User: A glutamate on one of the target's helices meets two arginines and a tryptophan from a nanobody. The target is a bacterial heavy metal transporter, or possibly one domain of it.

Target sequence: MNKVTLKIEGMSCGHCVKAVTEALKKLVGVTDAEVAIGSATVTFDPGQVTLDRIKAAVEEEGYRVVSAG

Starting nanobody: EVQLVESGGGVVQPGGSLRLSCAASGSISGIRRMYWYRQAAGIERELIATIFRSGDTQEVDSVKGRFTISRDNSENTMYLQMNSLRAEDTGLYYCAAWVRDGDDSDNYWGQGTLVTVSS

The predicted pose of the binder on its target:
Amino acid sequence: MNKVTLKIEGMSCGHCVKAVTEALKKLVGVTDAEVAIGSATVTFDPGQVTLDRIKAAVEEEGYRVVSAG
Amino acid sequence: EVQLVESGGGVVQPGGSLRLSCAASGSISGIRRMYWYRQAAGIERELIATIFRSGDTQEVDSVKGRFTISRDNSENTMYLQMNSLRAEDTGLYYCAAWVRDGDDSDNYWGQGTLVTVSS
Repeated sequence: MNKVTLKIEGMSCGHCVKAVTEALKKLVGVTDAEVAIGSATVTFDPGQVTLDRIKAAVEEEGYRVVSAG
Repeated sequence: EVQLVESGGGVVQPGGSLRLSCAASGSISGIRRMYWYRQAAGIERELIATIFRSGDTQEVDSVKGRFTISRDNSENTMYLQMNSLRAEDTGLYYCAAWVRDGDDSDNYWGQGTLVTVSS
């Protein structure tokens, strides 16, 4: 299992946190997602999901991932 | 509101193939993702395949290479092509959709279509 923290721009409200949380938790290979305004910490199986898919899940909701580490 | 109707379930022999359909209607413009779940008797409903708005897909390892999720946007219909079916694939298959409306989101479910793999 790998763990990554994303820095996310464009998140301004509690609804954003819920949307990002659901977007990440419903990915195959993601076991946990801890989301706050401006950040998400994702625990995932790199054999099932890529970092790029995780970033894309956030960006598809309208936010910008500015870093991942 | 989004309504999802599954079809295409049935009885098939091991090694056989089946294609499931999920027709979406209602306020479908907000659909961000669609999913297939399955539920065997006595087991929790499990996510098995996802199709994203971009057209990208995920399948869980147990079905990868055997099942293919796809979508026909002109008919608002998602499909699950199931090949090389095994007895353990028997179960109730549900279509689901994740819908966003502004900052709010909801999940919608079909009623399920039964797939039985037996000789």

How do they fit together?

Reply: Every structure and change in binding here is computed, not measured. Numbering runs sequentially along each chain, without an antibody scheme.

That glutamate is target E61, met by binder R32 in CDR1 and W98 and R100 in CDR3. CDR3 also lies along the target helix bearing H15, A19, E22 and A23. The target's K26, L27 and V28 form a loop facing CDR1, CDR2 and the framework, and CDR2 also reaches target R53. This design is our first lead.

User: Is the F52Y variant a stronger binder?

Reply: No, it is predicted to be weaker, so the lead stays. Binder F52 in CDR2 rests against target L27 and R53. Tyrosine adds only a hydroxyl, yet the variant has no reliable pose. Perhaps that polar group is hard to accommodate there.

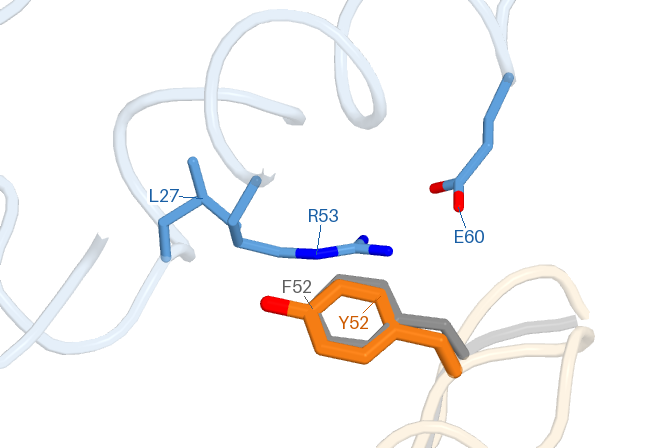
F52Y beside target L27, R53 and E60, with the old side chain gray, the new one orange and target residues blue. Dashes in these pictures mark polar contacts in a single prediction; the text goes by what most predictions agree on, which may be fewer bonds.

User: Does R32Q/Q58L give the target a stronger partner than the current lead?

Reply: No, a far weaker one is predicted, and both swaps are dropped. Binder R32 forms a salt bridge with target E61 and a hydrogen bond to the E60 backbone. Binder Q58 in CDR2 lies against target V28 and bonds to its backbone. Glutamine lacks arginine's charge, and leucine's side chain cannot hydrogen-bond. The variant cannot be placed with confidence, and either loss could be responsible.

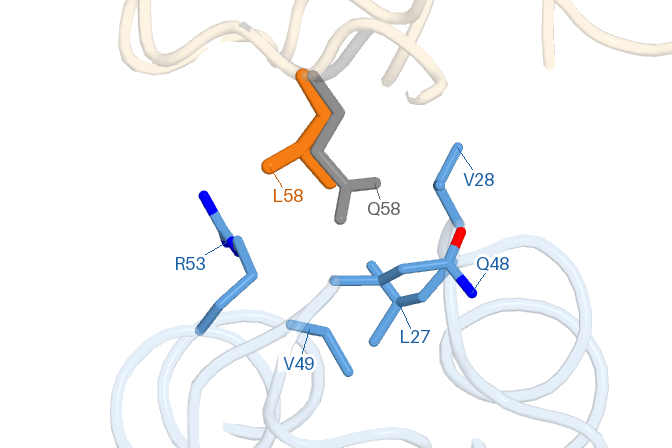
Q58L laid onto the earlier pose, near target L27, V28, Q48, V49 and R53.

User: If F52M were made, would binding suffer?

Reply: Yes, predicted binding suffers badly, so F52 stays. No convincing arrangement replaces the ring's contacts with target L27 and R53. Methionine is hydrophobic but flexible, which suggests that the flat, rigid shape matters too.

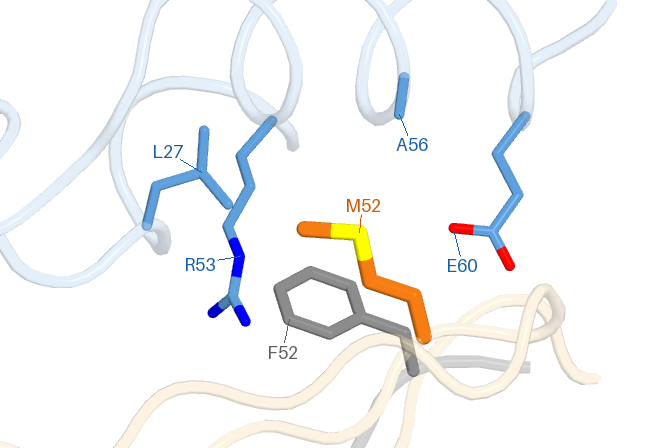
F52M with target L27, R53, A56 and E60.

User: Which way does R33W shift affinity?

Reply: Sharply downward in the prediction, and the swap is set aside. Binder R33 in CDR1 touches target A23 and hydrogen-bonds to its backbone. With tryptophan, the docking is uncertain. A broad ring probably cannot reach that backbone as slender arginine does.

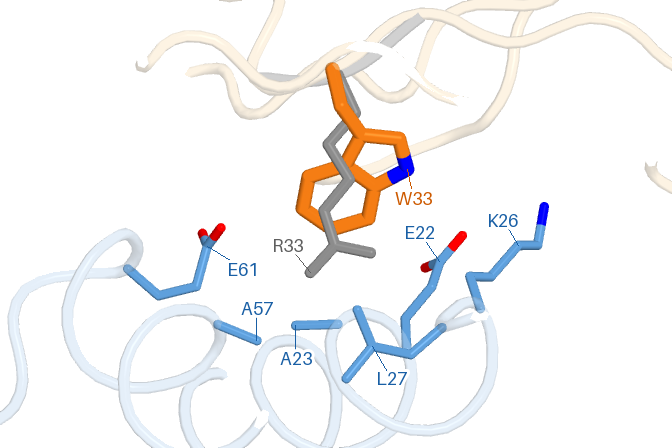
R33W laid onto the earlier pose, near target E22, A23, K26 and L27.

User: What does S105I do to the strength of the complex?

Reply: Nothing notable is predicted, so serine remains. Binder S105 in CDR3 only grazes target K18 and E22, while isoleucine settles against K18 and A19. Binder D61 also gains contact with target Q48, and binder R100 bonds to target Y63. The contacts don't explain why these additions bring no benefit.

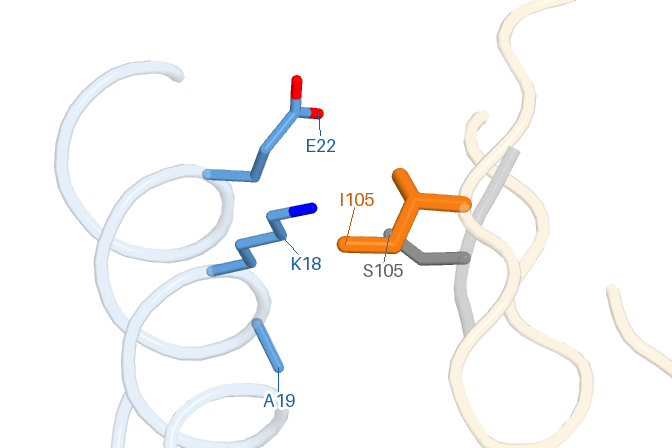
S105I with target K18, A19 and E22.

User: Is the R33L variant a stronger binder?

Reply: No, it is expected to be much weaker, and R33 stays. Leucine cannot reproduce arginine's hydrogen bond to the target A23 backbone, and no dependable pose emerges. Together with the tryptophan round, this suggests that the position needs a long, polar side chain.

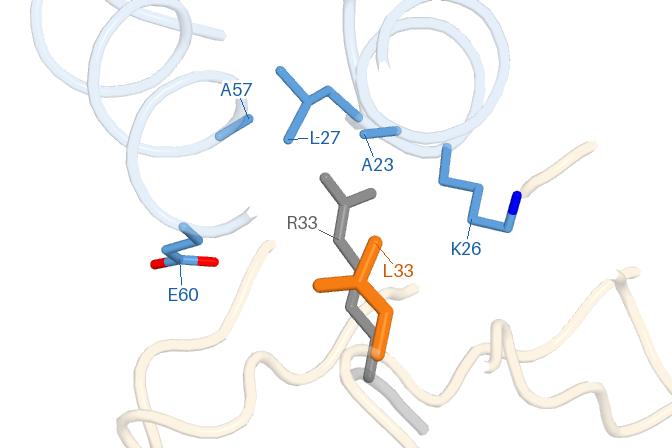
R33L with target A23, K26, L27, A57 and E60.

User: Does Y35F/N107D give the target a stronger partner?

Reply: Yes, a far stronger one by prediction, and it becomes the current lead. Binder position 35 in CDR1 loses its hydroxyl but stays against target K26. Binder position 107 in CDR3 trades a hydrogen bond to target E22 for a salt bridge with target K26, which binder W98 now touches as well.

Lysine has a hydrocarbon stem and a charged tip, so rings beside a carboxylate plausibly suit it. This round cannot divide the credit between the swaps.

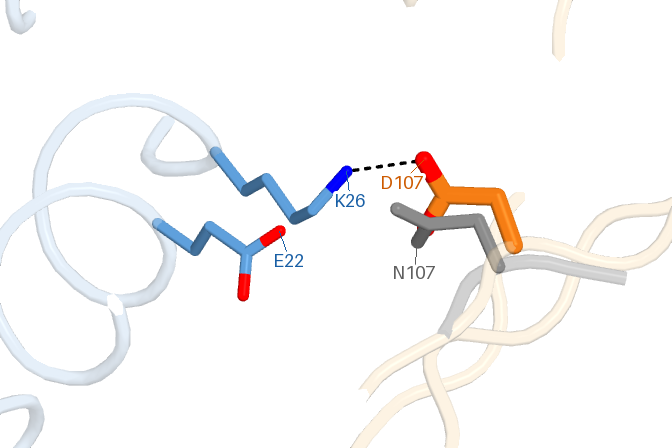
N107D with target E22 and K26.

User: Would binding suffer with F35Y/D103Y?

Reply: Yes, modelled binding suffers, and the lead is unchanged. The restored binder Y35 only brushes target K26. In CDR3, binder D103 touches target H15, while tyrosine reaches both C13 and H15. Binder R100 replaces R32 in packing against target E61, and R32 gains a bond to the target E60 backbone. Looser contact with the lysine may be the cost, but neither swap is isolated.

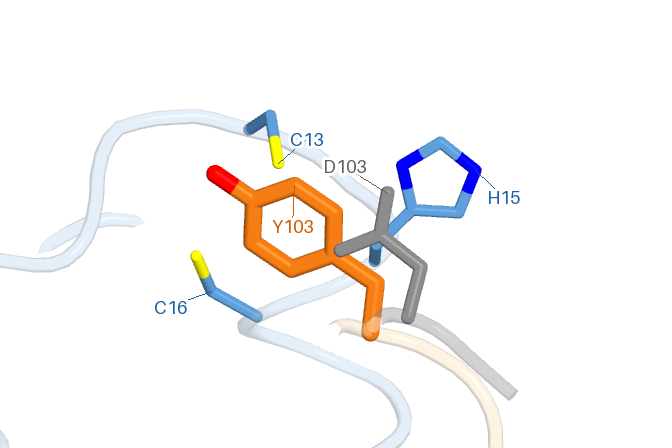
D103Y with target C13, H15 and C16.

User: Predict the direction in which R32N/D103S shifts affinity.

Reply: Downward; predicted affinity drops, so neither swap is kept. Binder N32 hydrogen-bonds to target E61 but lacks arginine's packing and salt bridge. Binder S103 still touches target H15, and binder R33 gains a bond to the target K26 backbone. The lost charge pair is a plausible cause, though D103S may contribute.

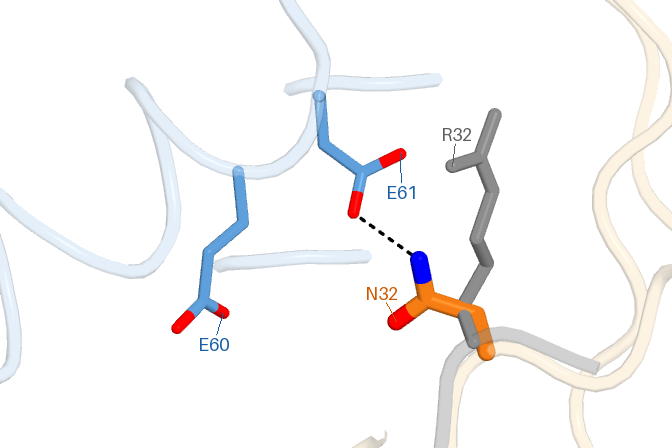
R32N with target E60 and E61.

User: What does R32H do to the strength of the complex?

Reply: It weakens the modelled complex, and R32 stays. Histidine still lies against target E61, but a hydrogen bond replaces the salt bridge. Since histidine is shorter and mostly neutral, this single swap points to the value of arginine's charge and reach.

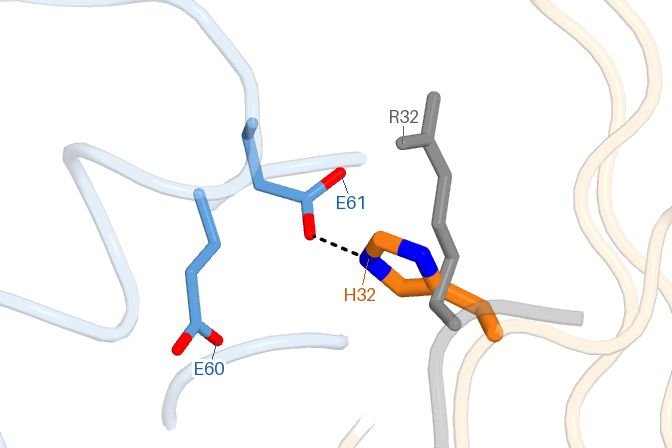
R32H with target E60 and E61.

User: Is the S105H variant a stronger binder?

Reply: Yes, it is predicted to be stronger and becomes the current lead. Binder S105 hydrogen-bonds to target E22 in the outgoing lead. Histidine instead rests on target A19 and bonds to E61, while binder D104 gains a hydrogen bond to target H15. The polar ring may help by spanning both target helices.

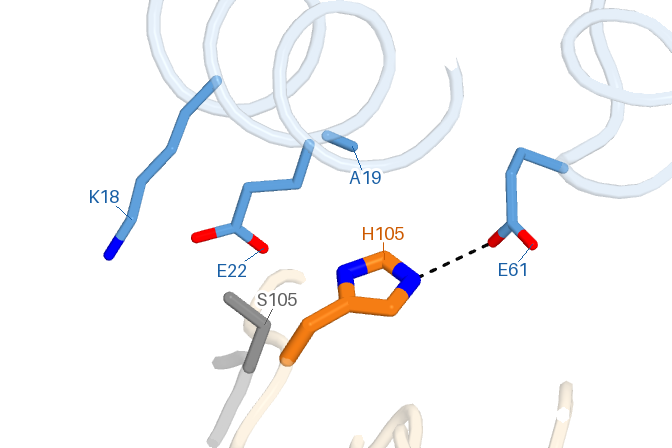
S105H with target K18, A19, E22 and E61.

User: Does F35D give the target a stronger partner than that lead?

Reply: No, a much weaker one is expected, so F35 stays. Its ring lies against target K26, whereas the aspartate variant finds no trustworthy pose. An acid near a lysine sounds attractive, but this position probably needs to cover the hydrocarbon stem, and binder D107 already pairs with the charge.

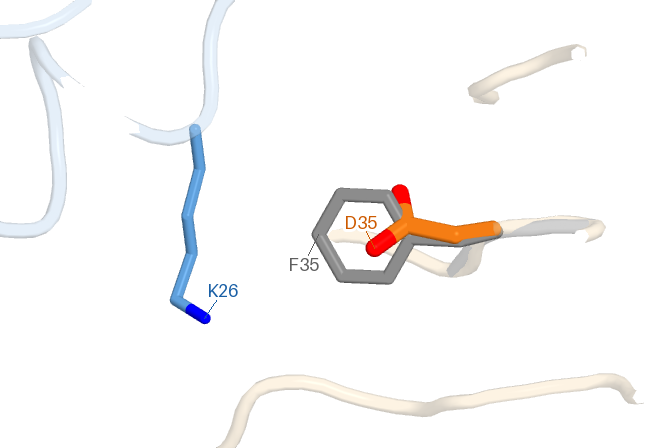
F35D laid onto the earlier pose, beside target K26.

User: If Q58M were made, would binding suffer?

Reply: Yes, computed binding suffers greatly, and the swap is dropped. Binder Q58 both touches target V28 and hydrogen-bonds to its backbone. Methionine is similar in size but has no amide, and the variant's placement is uncertain. That suggests the hydrogen bond matters beyond simply filling the space.

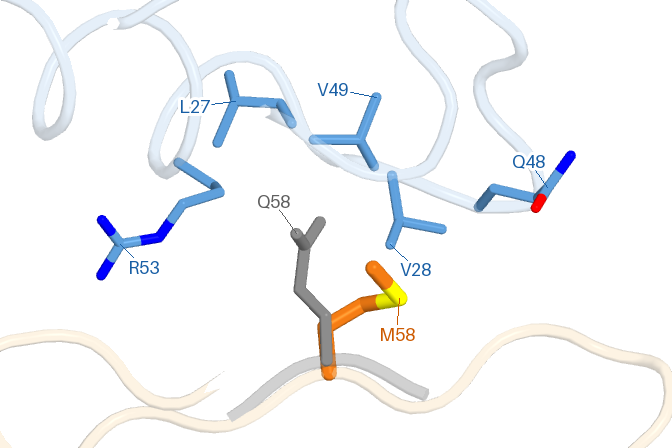
Q58M laid onto the earlier pose, near target L27, V28, Q48, V49 and R53.

User: Which way does R32Y shift affinity?

Reply: Downward, by prediction, so the lead stands. Tyrosine touches and hydrogen-bonds to target E61, but gives up the salt bridge and the bond to the target E60 backbone. Elsewhere, binder F35 and L47 lose contact with target K26 and V28, respectively. Target E22 loses its bond to binder W98 and sits near the similarly charged binder D104. The swap appears to disturb the wider fit.

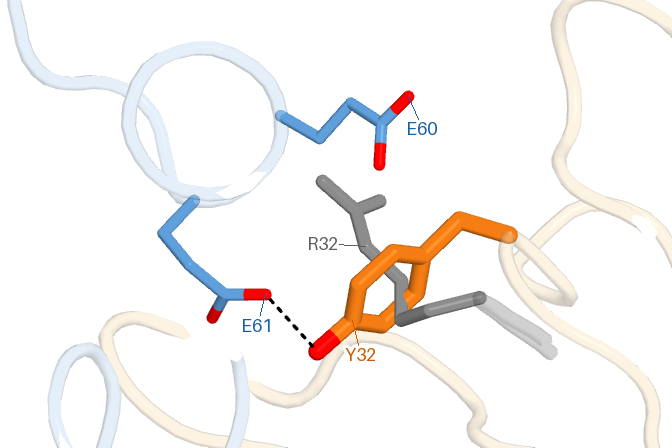
R32Y with target E60 and E61.

User: What does D56N do to the strength of the complex?

Reply: It is predicted to weaken it, and D56 stays. This binder aspartate in CDR2 forms a salt bridge with target R53, which asparagine hardly contacts. The two side chains have nearly the same shape, so charge is the likely difference.

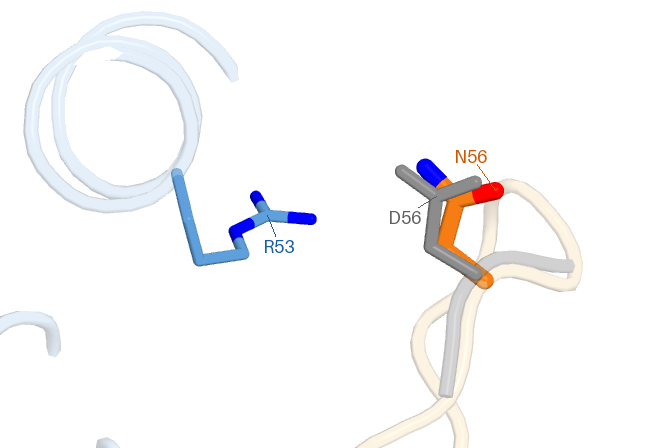
D56N with target R53.

User: Is the T50I variant a stronger binder?

Reply: Yes, stronger in the prediction, and it becomes the current lead. Binder T50 in CDR2 scarcely reaches target V28, while isoleucine nestles against both L27 and V28. Binder R33 also gains a bond to the target K26 backbone. A larger, nonpolar side chain probably fills the space beside this hydrophobic stretch better.

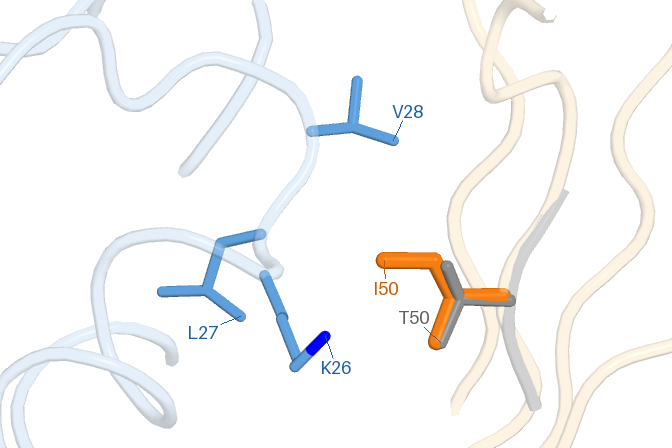
T50I with target K26, L27 and V28.

User: If F35Y/D103Y were made on this lead, would binding suffer?

Reply: Yes, predicted binding suffers heavily, and the pair is discarded. Binder Y35 keeps contact with target K26, and binder Y103 presses against target H15, which aspartate only skims. However, binder R32 loses its packing and salt bridge with target E61, and binder W98 loses its bond to target E22. These losses may outweigh the local gain, though they cannot be assigned to either swap.

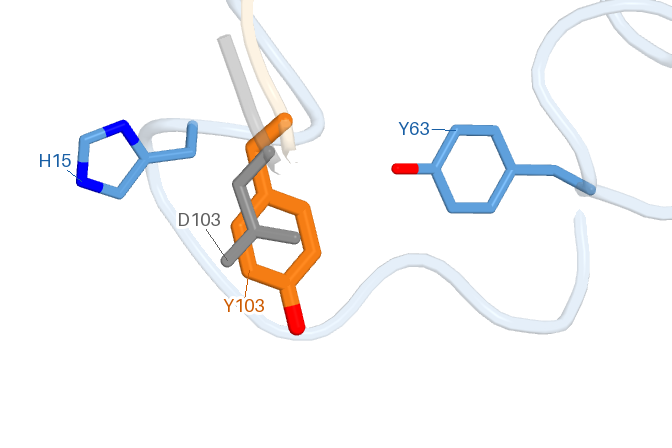
D103Y with target H15 and Y63.

User: Does H105L give the target a stronger partner?

Reply: No, a roughly equivalent one is predicted, so H105 stays. Leucine gives up the hydrogen bond to target E61 but lies against K18, A19 and E22. Binder R100 gains a bond to target Y63, while binder D107 comes close to the like charge of target E22. Gains and losses may cancel, so histidine's hydrogen bond does not look essential.

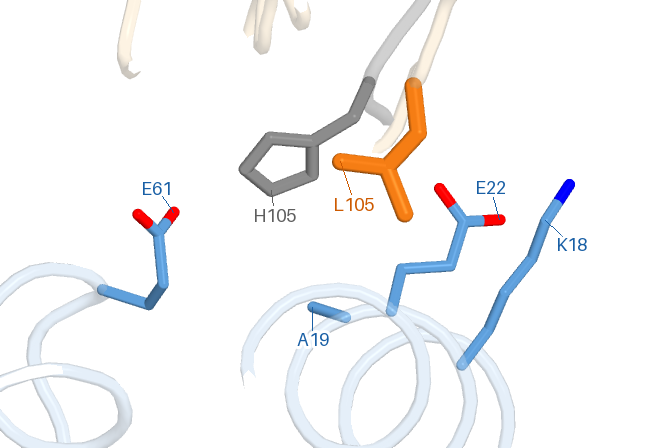
H105L with target K18, A19, E22 and E61.

User: Which design is best overall, and what does this target want?

Reply: The best carries Y35F/T50I/S105H/N107D. It is predicted to bind far better than the start, with a confidently modelled interface.

Final nanobody: EVQLVESGGGVVQPGGSLRLSCAASGSISGIRRMFWYRQAAGIERELIAIIFRSGDTQEVDSVKGRFTISRDNSENTMYLQMNSLRAEDTGLYYCAAWVRDGDDHDDYWGQGTLVTVSS

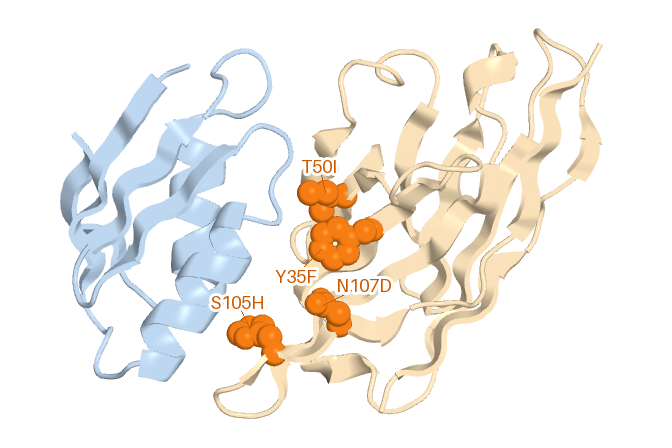
The whole final complex, with the target pale blue, the binder pale orange and side chains that differ from the start as orange spheres.

The predictions favor matched charges: binder R32 and R100 at target E61, binder D56 at target R53, and binder D107 at target K26. They also favor nonpolar cover for the target loop, with binder F35 against target K26, binder I50 against target L27 and V28, and binder F52 against target L27 and R53. The benefit of F35 and D107 is seen only as a pair.

Binder R33 and Q58 appear to need their reach and their hydrogen bonds to the target backbone. Binder W98 spans target E22, A23, K26 and E61, and framework L47 and V60 flank target V28, though these three, like R100, are never varied. Binder position 105 is more tolerant: histidine improves on serine and leucine does about as well as histidine, although isoleucine brings no gain in the starting design.

The predictions argue against removing the binder's charge at 32 or 56, putting hydrophobic residues at 33 or 58, replacing F52 with tyrosine or methionine, placing aspartate at 35, or combining tyrosines at 35 and 103. They favor added packing that leaves the existing salt bridges and backbone hydrogen bonds intact.